A nanobody against a holo-[acyl-carrier-protein] synthase

The surface this nanobody covers is a stretch of helices and connecting loops, where charged and polar side chains surround a few leucines and an isoleucine. It belongs to the holo-[acyl-carrier-protein] synthase of candidate division TM6 bacterium RIFCSPHIGHO2_12_FULL_32_22. All structures and binding outcomes here are computed, not measured.

Target sequence: MQIKIGCDLVNIERFKKSLENGGNLFLEKIFSPEELKNRNKIESLAGLFAAKEATFKALDITTDNWLNIRILKQKSGKPYLILDSIDLNFEYSCDISISHDGIYALAFVTFLIRE

Starting nanobody: QVQLQESGGGVVGPGGSLRLACAFSGRNILLFPMAWFRQTPGEERDFVAAIYPISGDTSYGDFVEGRFTITRDNAKNTVNLQMNFLKPEDTADYYCAAKEIDNDSDEFDYWGQGTQVTVSS

The predicted pose of the binder on its target:
């Protein structure tokens, strides 16, 4: 049993400027259309961005995997994470938490890997 | 600075079509709630259609009844309103509007000067 954890803190205003400067190209590089559905607030997107960064840290994988990590919502609104085309070679479970307050968005990701 | 400029208004017969365009300049249209409103003399402005920032989700006023379609072209930095099956009651000045994404009020921050649509019998 191995535990992997990642966390990331995102400045929402800095994220907003990056999105404004990069436009659709930035948005499409990082988020799938499914992840963008019903999301029209900067802090919500900053939270998703933080969650993907936290996942890169937890799994020690490169940032060319933005679209191979999908953060979706259950009917309850609770977020969950799906890995696409990323093989951990072992059974695993994961959980995720996303929060934002004031000028920051924060995400934690945990993986429990059964070696 | 943000500027909005409408075009495409004109005179058309009942059942006809028009395509309105709104040129958005100064900032990236992706980050702005955008809407079309219409107004006849002596009346309050009526909500026609909106397109949400980022997602591009749309909403329409009840009187539209599926006849109009709002779209956003991020490459051209424009919002368009395709108007089909036009009726005489659609005669009005049509305004493009935008607001800052963090403006939580119902009031829009930026307005165009309007374009006249006339549907004559």
């Amino acid at each position: 049993m191995q535990i992997k954890i990642g966390c990331d803190l995102v400045n929402i205003e800095r994220f907003k400027k990056s999105l404004e400067n990069g436009g659709n190209l930035f948005l499409e590089k990082i988020f799938s259309p499914e992840e963008l559905k019903n999301r029209n607030k900067i802090e919500s997107l900053a939270g998703l961005f933080a969650a993907k960064e936290a996942t890169f840290k937890a799994l020690d994988i490169t940032t060319d995997n933005w679209l191979n990590i999908r953060i979706l919502k259950q009917k309850s609104g609770k977020p969950y994470l799906i890995l696409d085309s990323i093989d951990l070679n072992f059974e695993y479970s994961c959980d995720i938490s996303i929060s934002h307050d004031g000028i920051y968005a924060l995400a934690f990701v945990t993986f429990l890997i059964r070696e | 600075q943000v500027q909005l400029q409408e075009s495409g208004g004109g005179v058309v017969g009942p059942g006809g079509s028009l395509r309105l365009a709104c040129a958005f300049s100064g900032r990236n249209i992706l980050l702005f709630p955008m809407a079309w409103f219409r107004q006849t003399p002596g009346e309050e402005r009526d909500f026609v259609a909106a397109i949400y920032p980022i997602s591009g989700d749309t909403s329409y006023g009840d009187f539209v009844e599926g006849r109009f379609t709002i779209t956003r072209d991020n490459a051209k930095n424009t919002v368009n309103l395709q108007m089909n099956f036009l009726k005489p009651e659609d005669t009005a000045d049509y305004y493009c509007a935008a607001k800052e994404i963090d403006n939580d009020s119902d009031e829009f921050d930026y307005w165009g000067q309007g374009t006249q649509v006339t549907v004559s019998s």

Numbering runs sequentially along each chain, not by an antibody scheme. At the start, CDR1 lies along the target's Leu19 to Leu27, CDR2 meets its Leu27, Asn40 and Leu45, and CDR3 reaches its Lys16, Lys41 and Ile42. Each variant makes one change to the parent, the best nanobody so far.

The Leu30Lys variant, in CDR1, is predicted to associate far less readily than the parent. Leu30 rests against the target's Gly23, Asn24 and Leu27, whereas with lysine no reliable binding arrangement emerges. A charged amine probably suits this uncharged patch poorly.

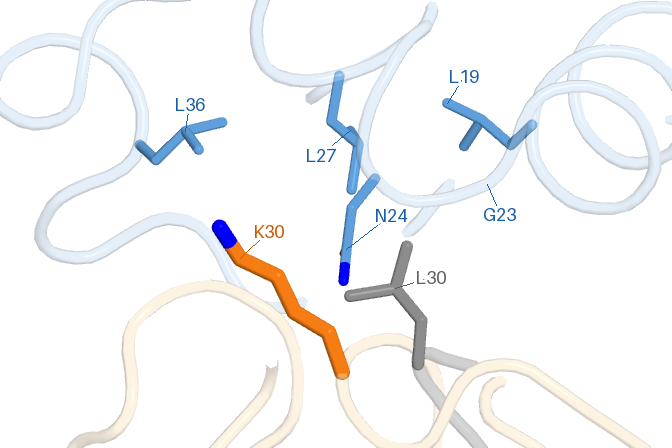
Leu30Lys near target Gly23, Asn24 and Leu27, with the old side chain gray, the new one orange and target residues blue. The close-ups each come from a single predicted structure, whose polar contacts are dashed; a bond that most other predictions lack is treated as absent in the text.

What Leu31Arg produces is much weaker predicted binding. This neighboring CDR1 leucine lies against the target's Leu19 and Glu20. Arginine could in principle pair with that glutamate, but the complex cannot be modelled with confidence, perhaps because the longer side chain does not fit.

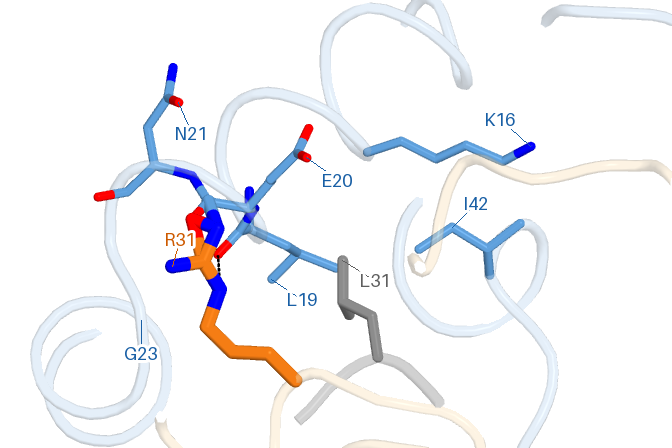
Leu31Arg near target Lys16, Leu19, Glu20 and Ile42.

I read Pro33Arg, also in CDR1, as a gain for predicted binding, and it becomes the parent. Neither residue touches the target consistently. Elsewhere, the binder's Asn28 adds contacts with target Glu20, Arg27 comes near the like-charged target Lys16, and Ile54 leaves target Asn40. The benefit may come indirectly through loop shape, but the contacts do not explain it.

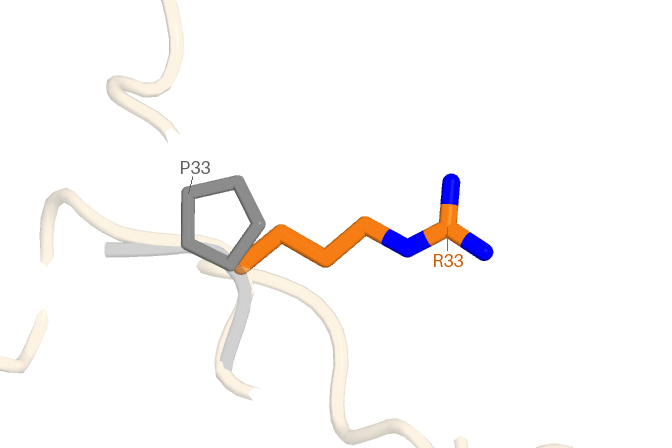
Pro33Arg, with no target residue close enough to be drawn.

With Leu30Phe, the modelled complex strengthens, and this change joins Arg33 in the parent. The ring covers the target's Gly23, Asn24 and Leu27, as leucine did. The binder's Ile54 gains contact with target Leu36, Arg39 and Asn40, while Leu31 loses target Lys16 and Leu19. A broad nonpolar face plausibly sits well over glycine, which has no side chain to obstruct it.

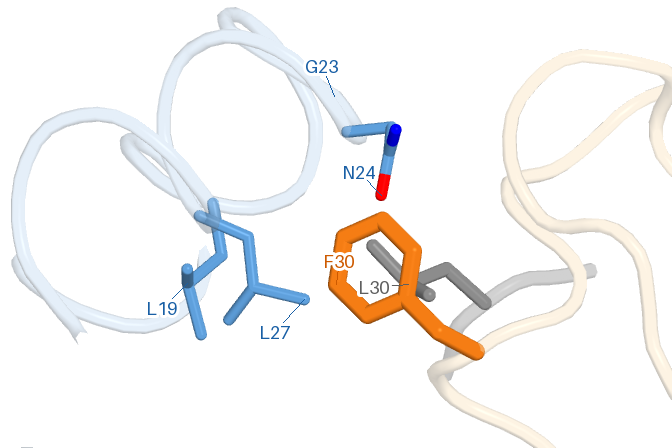
Leu30Phe near target Leu19, Gly23, Asn24 and Leu27.

The Phe30Tyr variant is expected to associate less readily than the parent. Tyrosine keeps the ring's contacts and adds hydrogen bonds to the target backbone at Leu19 and Gly23. However, the binder's Ile54 loses target Asn40, and Ser55 loses target Arg39. Accommodating the hydroxyl may shift the nanobody at CDR2's expense. Phe30 stays.

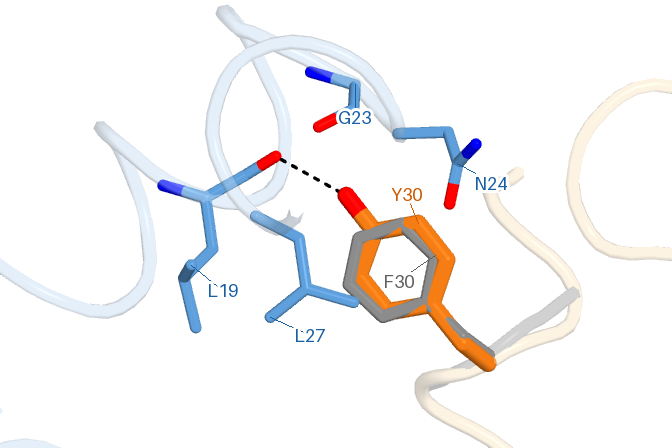
Phe30Tyr near target Leu19, Gly23, Asn24 and Leu27.

Asn28Ser, in CDR1, produces weaker predicted binding. Asparagine hydrogen-bonds to the backbone of target Glu20, while serine only grazes Glu20 and Gly23. It seems too short to keep that bond or supply useful contact in its place.

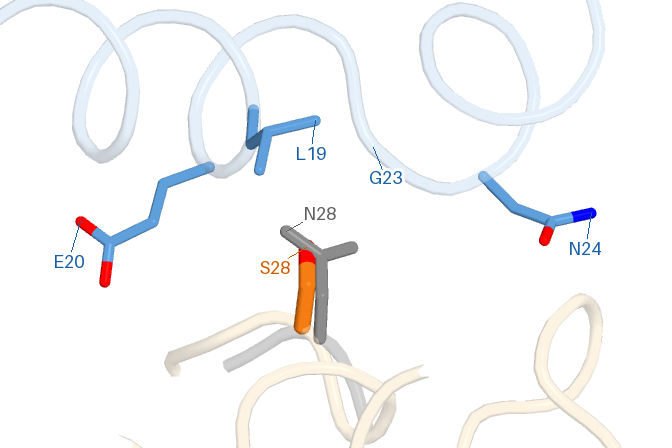
Asn28Ser near target Glu20 and Gly23.

To my eye, Arg27Lys in CDR1 is a non-event for predicted binding, so the parent stands. Arginine forms a salt bridge with target Glu20 but also sits near the positive Lys16. Lysine makes no lasting contact, so losing the attraction may be offset by losing the repulsion.

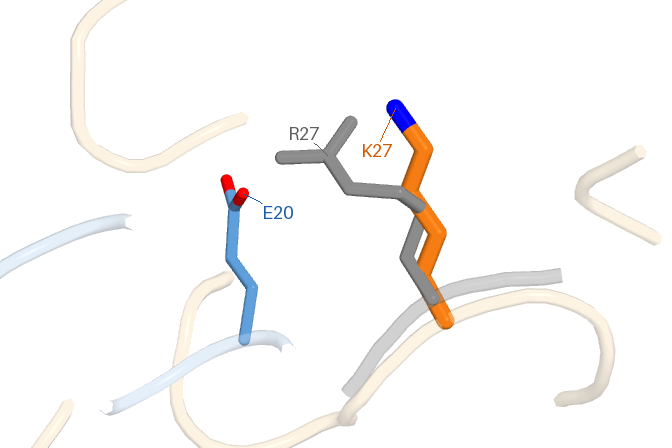
Arg27Lys near target Glu20.

With Tyr52Asn, in CDR2, the modelled complex weakens. Both side chains touch target Asn40, and the binder's Phe30 even gains contact with target Leu19. The contacts give no clear reason, though the larger ring may cover Asn40 better or support its own loop.

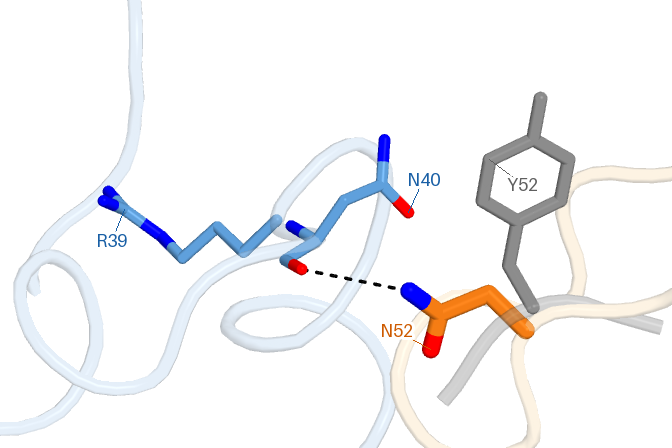
Tyr52Asn near target Arg39 and Asn40.

The Ile101His variant, in CDR3, is predicted to associate less readily than the parent. Isoleucine lies against the target's Asn40, Lys41 and Ile42. Histidine keeps Ile42 but trades the others for Lys16, and the binder's Asp102 loses its salt bridge to that lysine. New CDR2 contacts, including a hydrogen bond from Ser55 to target Asn40, apparently do not compensate.

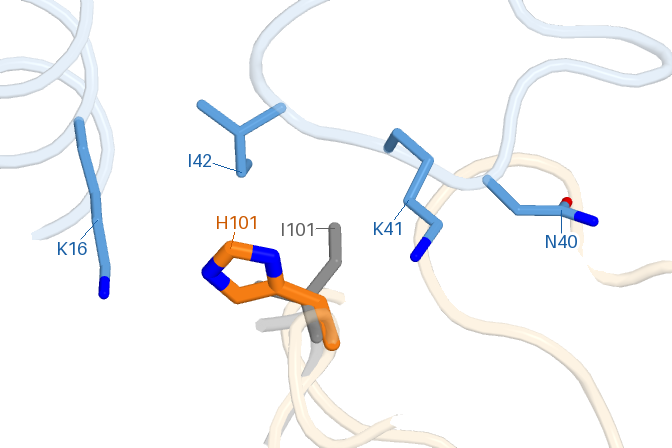
Ile101His near target Lys16, Asn40, Lys41 and Ile42.

Asn28Phe leaves predicted binding about unaltered and is not carried forward. The hydrogen bond to the target's Glu20 backbone gives way to a ring resting on Glu20 and Gly23, and the binder's Phe30 and Leu31 both gain contact with target Leu19. Surface contact can seemingly replace the bond, whereas serine offered little of either.

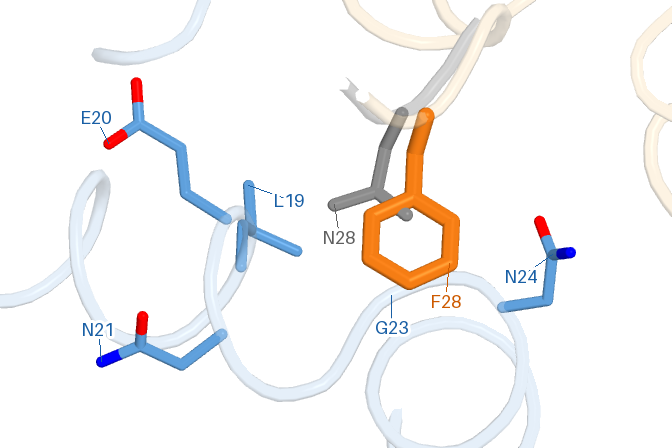
Asn28Phe near target Leu19, Glu20 and Gly23.

I count Leu31Phe as a large loss for predicted binding. In this parent, Leu31 touches only target Glu20, while phenylalanine also reaches Leu19, Leu27 and Ile42. But the binder's Asn28 loses its hydrogen bond to Glu20, and Phe30 slides off target Gly23 and Asn24 toward Leu36. The extra bulk appears to push the rest of CDR1 out of place.

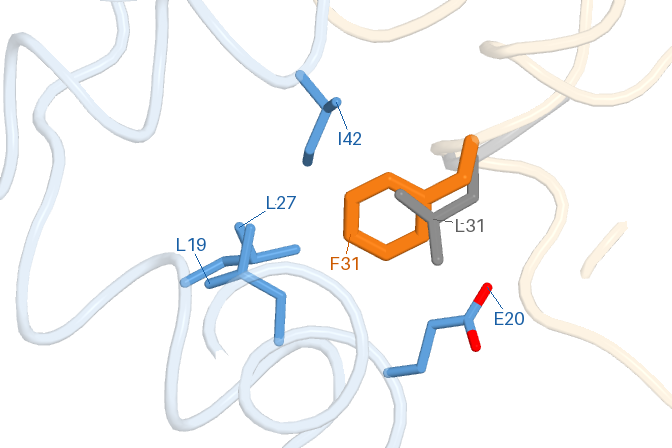
Leu31Phe near target Leu19, Glu20, Leu27 and Ile42.

With Ile54Glu, in CDR2, the modelled complex weakens sharply. Isoleucine nestles among the target's Leu36, Arg39, Asn40 and Leu45, while the glutamate variant finds no dependable placement. Burying a carboxylate beside leucines is probably too costly, even with positive residues nearby.

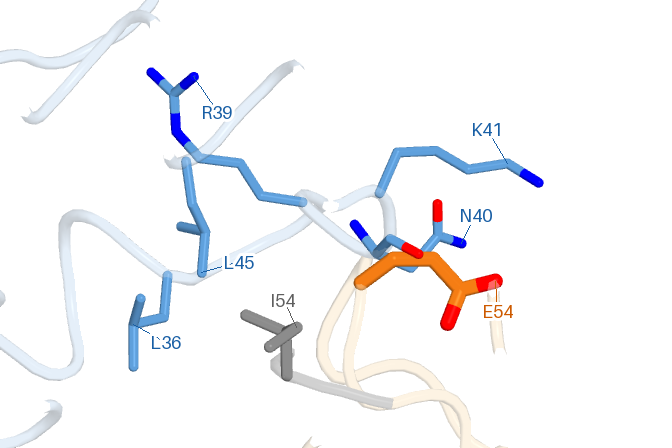
Ile54Glu, overlaid on the parent's pose, near target Leu36, Arg39, Asn40 and Leu45.

The Ile54Thr variant is expected to associate about as readily as the parent, which is retained. Threonine keeps contact with target Leu45 and hydrogen-bonds to the backbone of Arg39. The binder's Ser55 loses its hold on target Asn38 and Arg39, but Asp57 gains a salt bridge to target Lys37 and a hydrogen bond to the Asn38 backbone. The site seems to tolerate polarity in a compact, uncharged side chain.

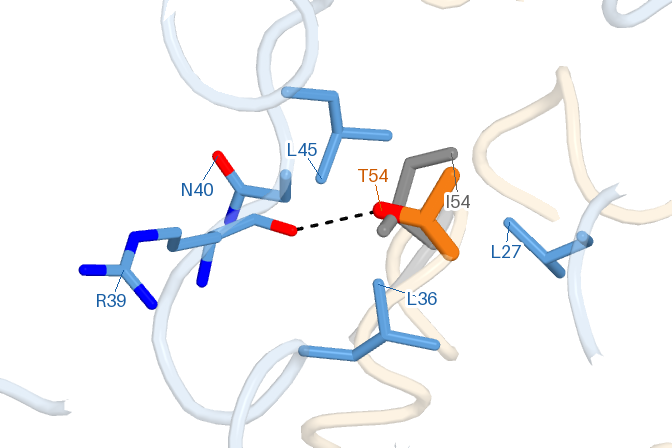
Ile54Thr near target Leu36, Arg39, Asn40 and Leu45.

What Leu31His produces is much weaker predicted binding. Leucine's contact with target Glu20 gives way to a complex too uncertain to interpret. Arginine, phenylalanine and histidine differ in chemistry but are each longer or broader than leucine, which suggests a limit on shape.

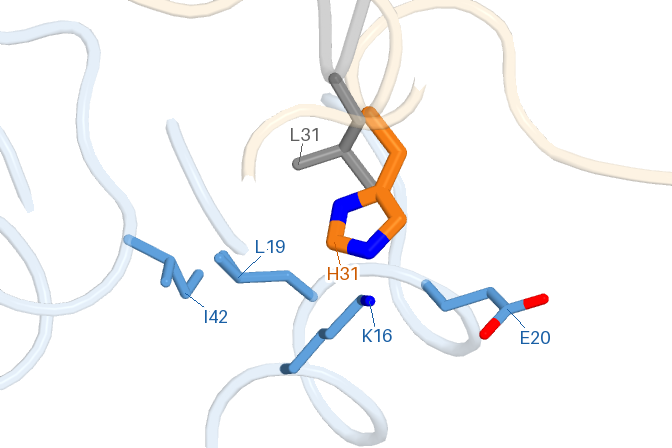
Leu31His near target Lys16, Leu19, Glu20 and Ile42.

As I see it, Ser55Lys in CDR2 is a large loss for predicted binding. Serine fits against the target's Lys37, Asn38 and Arg39, and its backbone hydrogen-bonds to that of Arg39. Lysine merely brushes Leu36 and Lys37, while the binder's Tyr52 and Ile54 both lose target Asn40. A long, positive side chain probably cannot approach this positive loop so closely.

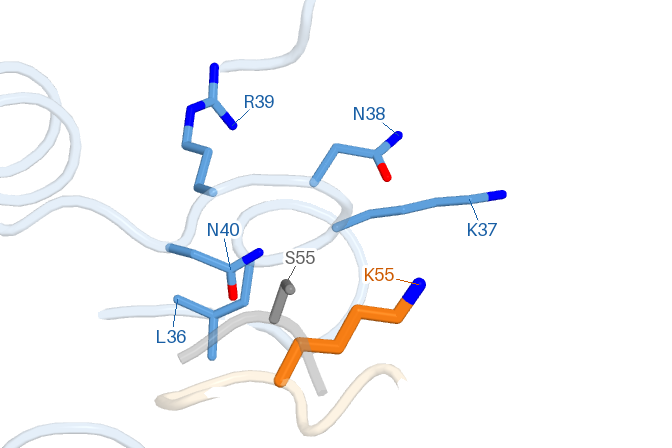
Ser55Lys near target Lys37, Asn38 and Arg39.

With Ile101Leu, the modelled complex weakens. Leucine keeps target Ile42 but, like histidine, loses Asn40 and Lys41, and the binder's Ile54 loses target Arg39. Since leucine is similarly hydrophobic, isoleucine's branching close to the backbone is the likely advantage.

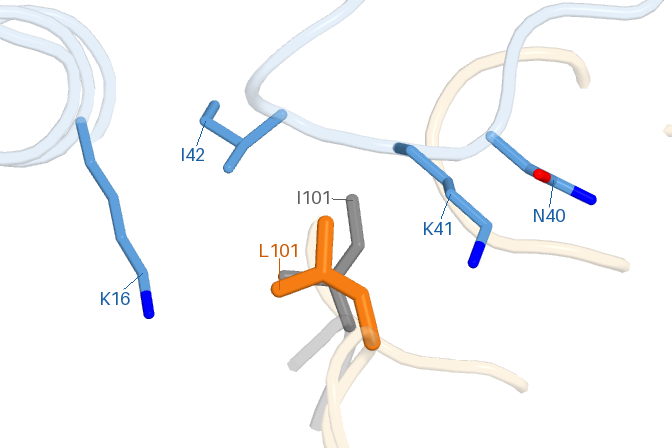
Ile101Leu near target Asn40, Lys41 and Ile42.

The best design overall carries Leu30Phe/Pro33Arg. It is predicted to bind far better than the starting nanobody, with moderate confidence in the modelled interface.

Final nanobody: QVQLQESGGGVVGPGGSLRLACAFSGRNIFLFRMAWFRQTPGEERDFVAAIYPISGDTSYGDFVEGRFTITRDNAKNTVNLQMNFLKPEDTADYYCAAKEIDNDSDEFDYWGQGTQVTVSS

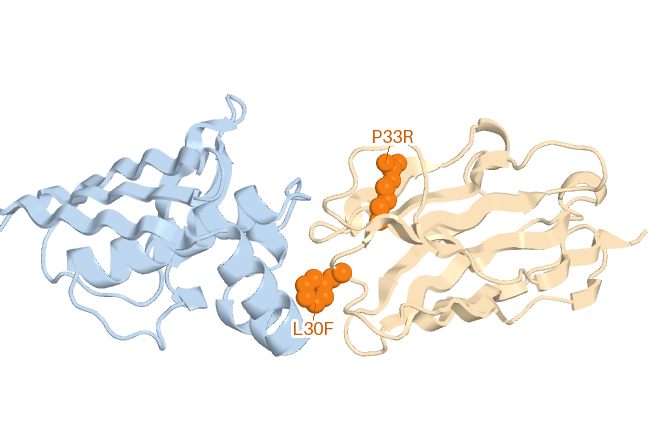
The final complex, with the target pale blue, the nanobody pale orange and the Leu30Phe/Pro33Arg side chains as orange spheres.

In CDR1, the predictions favor a nonpolar ring at position 30, over the target's Gly23, Asn24 and Leu27, without a hydroxyl or charge. They favor leucine at 31 over anything bulkier that was tried, and arginine over proline at 33 despite no steady contact. Position 28 can meet target Glu20 through a hydrogen bond or a ring, but serine falls short. Position 27 accepts arginine or lysine.

Along the target's Leu36 to Leu45, the predictions favor tyrosine at binder position 52, an uncharged, branched residue at 54, a small serine at 55 and isoleucine at 101. Glutamate at 54 and lysine at 55 are best avoided. The binder's Asp102 and Asp104 pair with target Lys16 and Lys41, and framework Asn74 hydrogen-bonds to target Asn24, though these positions were never varied. Throughout, the modelled interface favors side chains that fit while leaving neighboring contacts in place.